# Editing a nanobody against a DUF4178 domain-containing protein

The target was a DUF4178 domain-containing protein from Micromonosporaceae: MVPSWEGSLLAGTVAWRILRASQEGQRMPRMHDTQPLYLLTVECYEFVDDGWPPWVKARLVDADGNTWHFAEKTPMFFDQDEPTGSTPLPVMGNGRCEILQSGLDSQGNEILVVRAEVEAIEDDICEFRVRPEQIAGRWNA

The starting nanobody, numbered sequentially along its chain, was: QVQLVESGGGLVQAEGSLRLSCLVSGDVPELLQAGWYRQAPGKQREFVARIDFVGITKYADSVRGRFTISKDNSKKTLYLQMGSLQPEDTAVYYCRLRYRGIYWGQGTQVTVSS

This is the structural model for those sequences.
Amino acid sequence: MVPSWEGSLLAGTVAWRILRASQEGQRMPRMHDTQPLYLLTVECYEFVDDGWPPWVKARLVDADGNTWHFAEKTPMFFDQDEPTGSTPLPVMGNGRCEILQSGLDSQGNEILVVRAEVEAIEDDICEFRVRPEQIAGRWNA
Amino acid sequence: QVQLVESGGGLVQAEGSLRLSCLVSGDVPELLQAGWYRQAPGKQREFVARIDFVGITKYADSVRGRFTISKDNSKKTLYLQMGSLQPEDTAVYYCRLRYRGIYWGQGTQVTVSS
């Protein structure tokens, strides 16, 4: 059963955390294709190594000030102008994500709960609380 | 080609200690995320511990305070120091590496006698 957006508005990360914990060691399945995808801005700050194809380390500072790290091949963050081993870093990249809900935090600031296509290194999680300005736009495949 | 080889398993009495090692061979300059999982007979494989390239560690609740994960990037080796072992820790222990994909070792048996 696909988790309902309506069922997750107030406790929106609980069902996805349960699903993610049960899938430890596997990549999270891609979201249903009928959902619009957006671009979550991440800072790509270091190449993983000098191998081919290029892989980059990236970071995201979420709405709560927590930093999350990623390591992925460059097409995960760049549709065009992919950095190469000689490209000075950092550069900003964009990971695809789905917006699960929107609202306000406890201080009245706007937030979005997103599910990214990539998993953070720290906890293999893919759901994040982010600010609207961290969404660069809609992804147009 | 990336391969992971576990060692250090064996038979130990309850309350004893073991140190597991996982040697990573192949062209792996950095262990991006590496960890240990275990599988007891008739049970599903379960997470034990992991460490990432930032240095953050995570532990299953059942081993927190008794096990310590560490890595040595220069030796391409992941370690699990296991203390205060109990019979419930008996399992095959597997090394897992995340680096341009996910790799698993073949496992090393740990048996804790009561």

All structures and binding outcomes here were predicted by computer, not measured.

## Step 1: P to H at position 29, Y to K at 99, R to L at 100

The binder's P29 in CDR1 and Y99 and R100 in CDR3 all met target D49, through packing, a hydrogen bond and a salt bridge, respectively. Replacing them together gave a design that ranked worse than the start, which remained the baseline.

H29 still touched D49, but K99 turned to target E72 and I121, and L100 kept only its packing against target W55. Lost polar bonds to D49 may explain the drop, though no single edit could be blamed.

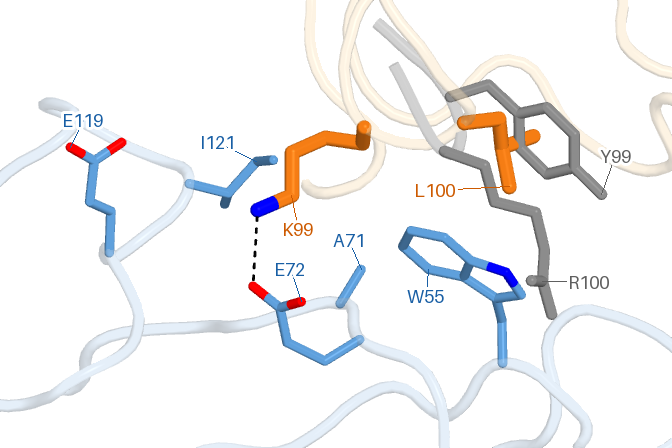
Y to K at position 99 and R to L at 100 near target W55, E72 and I121, with the old binder overlaid on the new pose (old side chains gray, new orange, target blue). The close-ups each come from a single predicted structure, whose polar contacts are dashed; only those that persist from model to model count as bonds in the text.

## Step 2: Q to R at position 33

In CDR1, Q33 hydrogen-bonded to target D124 and the backbone of target I121. Arginine ranked worse.

It kept the backbone bond and formed a salt bridge with D124, but binder R50 and R98 lost their packing against target D123 and I121. The longer side chain probably disturbed its neighbours.

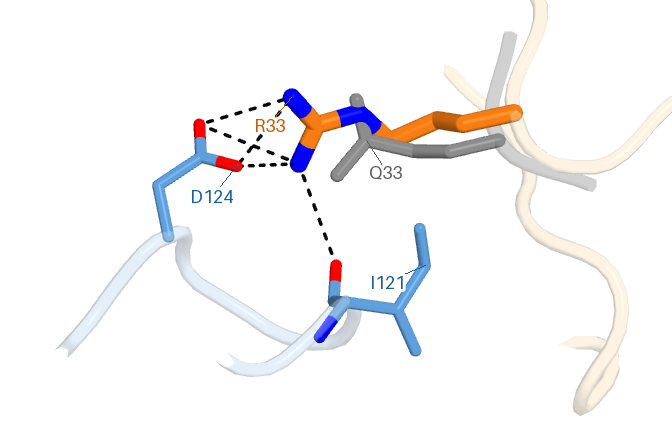
Q to R at position 33, beside target I121 and D124.

## Step 3: Q to N at position 33

The same glutamine, linking target I121 and D124, was shortened by one carbon. This design ranked far worse and could not be placed reliably on the target. Since asparagine retains the amide, reach was probably what it lacked.

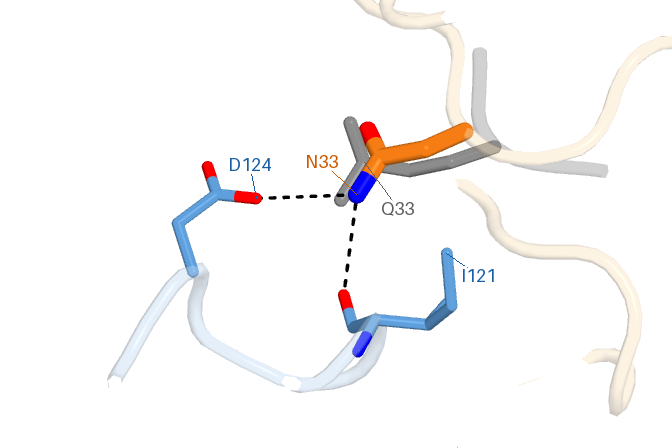
Q to N at position 33, with target I121 and D124.

## Step 4: G to D at position 101

G101 in CDR3 only grazed target W55. With aspartate, the ranking was essentially unchanged, and the edit was not kept. D101 found no stable partner, and the accompanying loss of contact between binder R50 and target D123 had no evident cost.

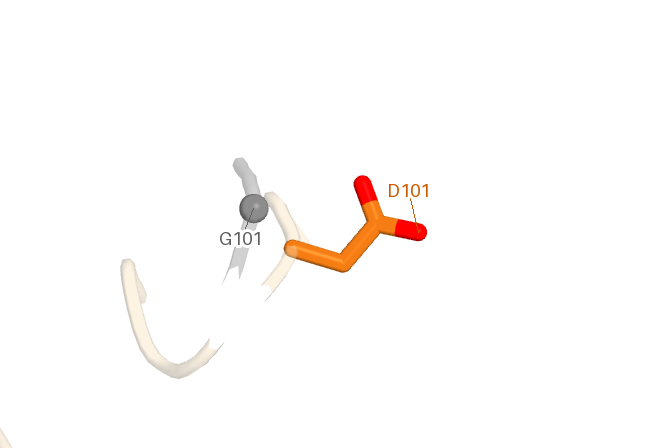
G to D at position 101, with no target residue near enough to show.

## Step 5: L to Y at position 32, I to G at 56, Y to K at 99

L32 in CDR1 rested against target V48 and A71, I56 in CDR2 brushed target E122, and Y99 engaged target V48 and D49. The combination ranked far worse, leaving no trustworthy structure to inspect. Both designs carrying K99 had now fallen behind, but crowding by Y32 or extra flexibility from G56 could also have contributed.

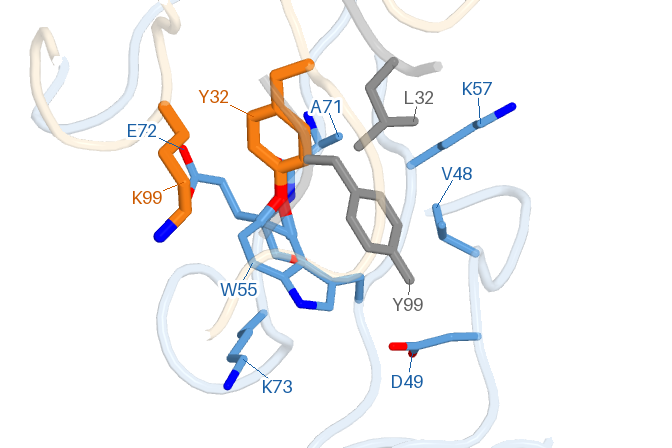
L to Y at position 32 and Y to K at 99, near target V48, D49 and A71.

## Step 6: T to I at position 57

T57 in CDR2 had no lasting contact with the target. Isoleucine ranked better and entered the baseline. It made no steady contact either, so the interface did not explain the gain.

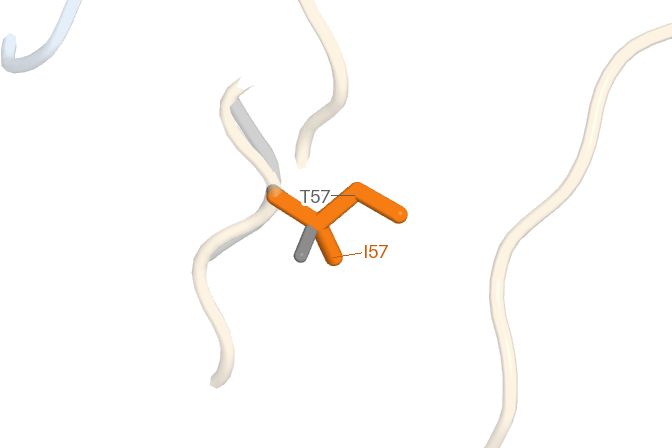
T to I at position 57, with no target residue within drawing distance.

## Step 7: I to T at position 56

The neighbouring binder residue, I56, only just reached target E122. The threonine design ranked better and became the baseline.

T56 packed against E122. A smaller, polar side chain plausibly suited this acidic loop more than a hydrophobic one did.

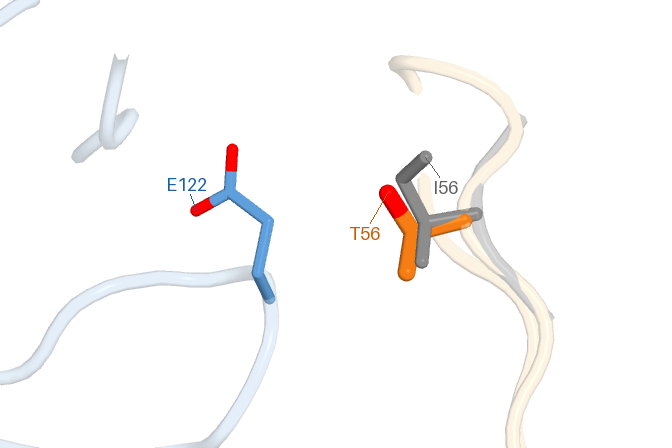
I to T at position 56, beside target E122.

## Step 8: P to I at position 29, F to Y at 53, R to K at 98

P29 lay against target D49, and F53 in CDR2 against target K57 and I121. R98 in CDR3 formed salt bridges with target E72 and D124, bonded to the E119 backbone and touched I121. Together the edits ranked better, and all were carried forward.

I29 still met D49. Y53 kept the ring's packing and added hydrogen bonds to target Y45 and the backbone of target F70. K98 retained only the D124 salt bridge, while binder Q33 gained packing against I121. The new hydrogen bonds offered one possible explanation, but this step could not separate the edits.

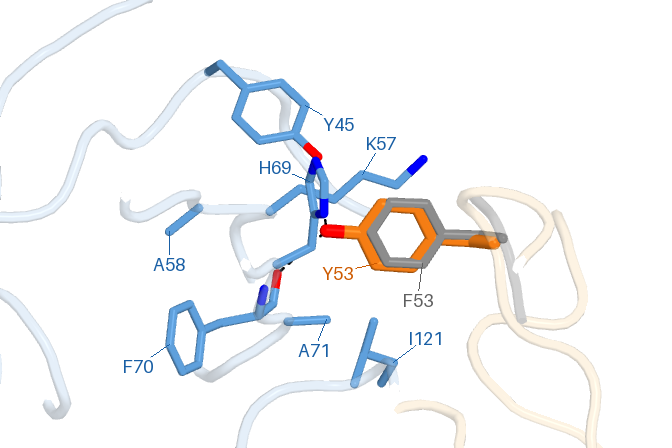
F to Y at position 53, among target Y45, K57, F70 and I121.

## Step 9: Y to E at position 53

Binder Y53 packed against target K57 and I121 while bonding to Y45 and F70. Glutamate ranked far worse, and no dependable binding mode emerged. Although an acid might have paired with K57, this site apparently needed the ring's broad nonpolar surface.

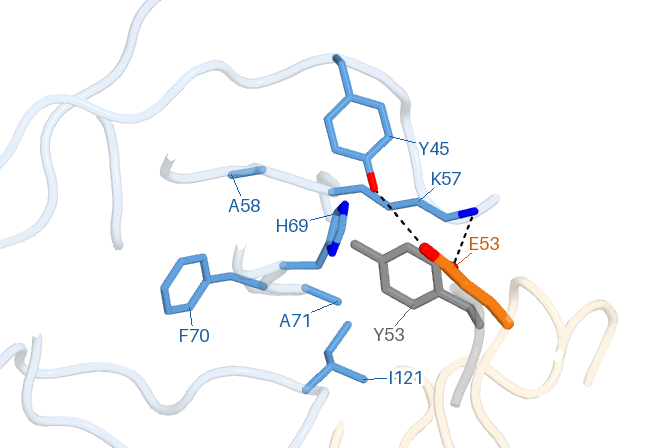
Y to E at position 53, with target Y45, K57 and I121.

## Step 10: I to L at position 29

The binder's I29 leaned on target D49. Leucine ranked about level, so isoleucine stayed. L29 made the same contact, suggesting that side-chain branching mattered little here.

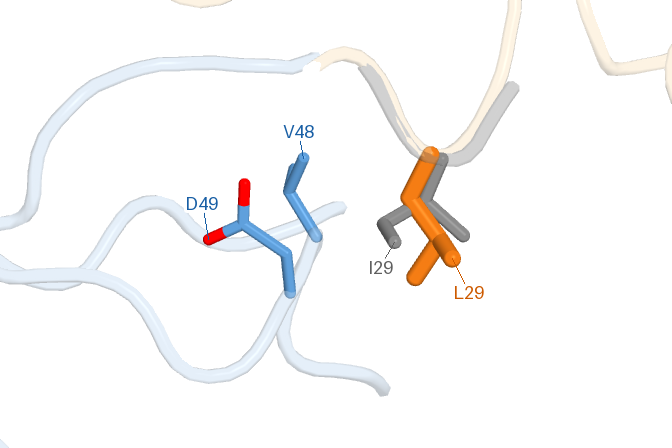
I to L at position 29 near target V48 and D49, with the old binder overlaid on the new pose.

## Step 11: R to K at position 50, Y to Q at 53, K to G at 98

R50 in CDR2 formed salt bridges with target D123 and D124 and bonded to the E122 backbone. K98 also paired with D124, and Y53 sat against target K57 and I121. The edited design ranked far worse, with its placement uncertain. Losing the ring and loosening the hold on the acidic loop were both plausible causes.

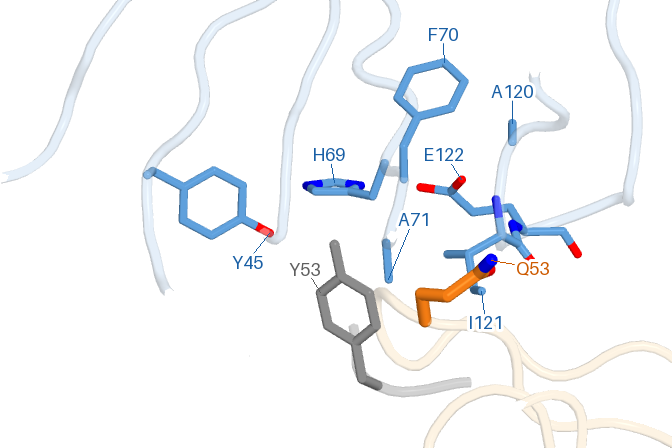
Y to Q at position 53 near target Y45, F70 and I121, with the variant overlaid on the earlier pose.

## Step 12: Y to F at position 53

This edit removed the hydroxyl from binder Y53, which bonded to target Y45 and the F70 backbone. The result ranked about the same, and the baseline kept tyrosine.

F53 lost those bonds but packed against target K57, H69 and I121. The ring therefore seemed to matter more than the hydroxyl, and the gain in step 8 may have owed more to position 29, position 98 or both.

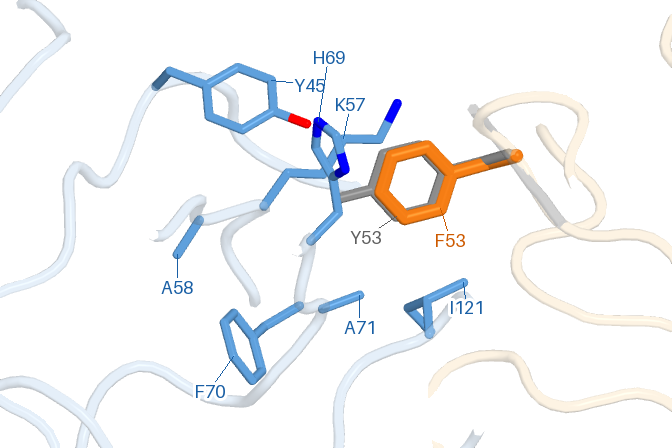
Y to F at position 53, among target Y45, K57, H69 and I121.

## Step 13: Y to W at position 53

A larger ring replaced binder Y53 against target K57 and I121. Tryptophan ranked worse.

It touched those residues as well as target H69, F70 and A71, without tyrosine's hydrogen bonds. Phenylalanine had managed without those bonds too, so bulk or shape was the likelier problem.

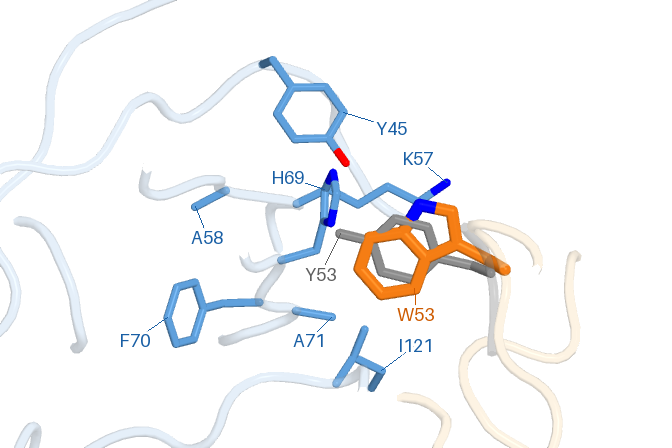
Y to W at position 53, among target K57, H69, F70, A71 and I121.

## Step 14: L to P at position 32, Q to D at 33, K to Y at 98

L32 touched target V48, Q33 held target I121 and D124, and K98 paired with D124. This variant ranked far worse and yielded no reliable complex. Adding an acid while removing a positive charge near D124 may have caused repulsion, and proline may have distorted CDR1.

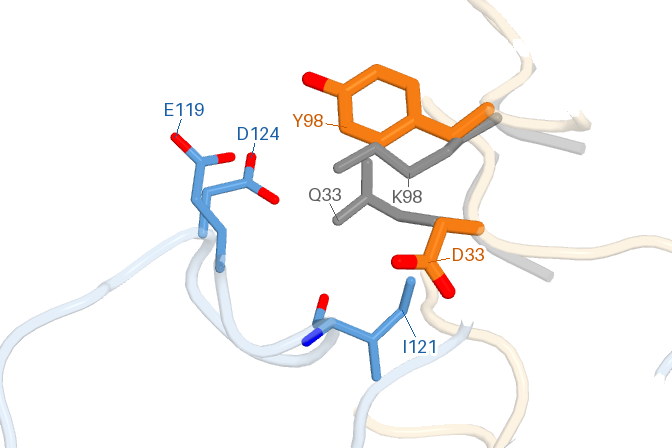
K to Y at position 98 and Q to D at 33 near target E119, I121 and D124, with the variant overlaid on the earlier pose.

## Step 15: R to Q at position 100

Binder R100 formed a salt bridge with target D49, bonded to the backbone of target W52 and P53, and lay against target W55. With glutamine, the design ranked far worse.

Q100 still touched W55 and hydrogen-bonded to D49, but the salt bridge and backbone bonds disappeared. Binder Y99 also lost its contacts with V48 and D49, suggesting that arginine's charge and reach steadied this part of CDR3.

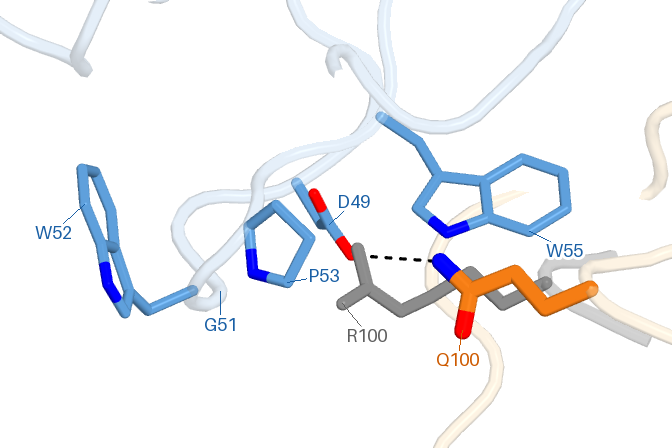
R to Q at position 100, with target D49, W52, P53 and W55.

## The final design

The best design was the baseline set in step 8, which ranked far better than the start. It carried P to I at position 29, F to Y at 53, I to T at 56, T to I at 57 and R to K at 98.

Its sequence was: QVQLVESGGGLVQAEGSLRLSCLVSGDVIELLQAGWYRQAPGKQREFVARIDYVGTIKYADSVRGRFTISKDNSKKTLYLQMGSLQPEDTAVYYCRLKYRGIYWGQGTQVTVSS

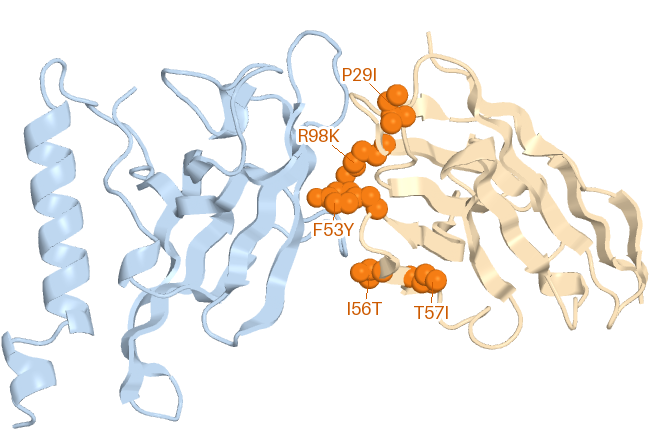
The final complex, with the target pale blue, the binder pale orange and the changed side chains as orange spheres.

## What this target wants from a binder

The predictions favored positive side chains facing the target's acidic loops: arginine at binder position 100 for D49, and R50 and K98 around D123 and D124, although those last positions were edited only in combinations. Near target I121 they favored a close fit, with glutamine at binder position 33 and tyrosine or phenylalanine at 53.

Binder L32 and Y99 covered target V48 in the best model. Threonine was preferred to isoleucine at position 56, and the reverse at 57, while position 29 accepted isoleucine and leucine alike.

The predictions argued against trading R100 for glutamine, shortening Q33 or enlarging it to arginine, and placing glutamate or tryptophan at position 53. An extra salt bridge or broader packing was not enough to make an edit favorable.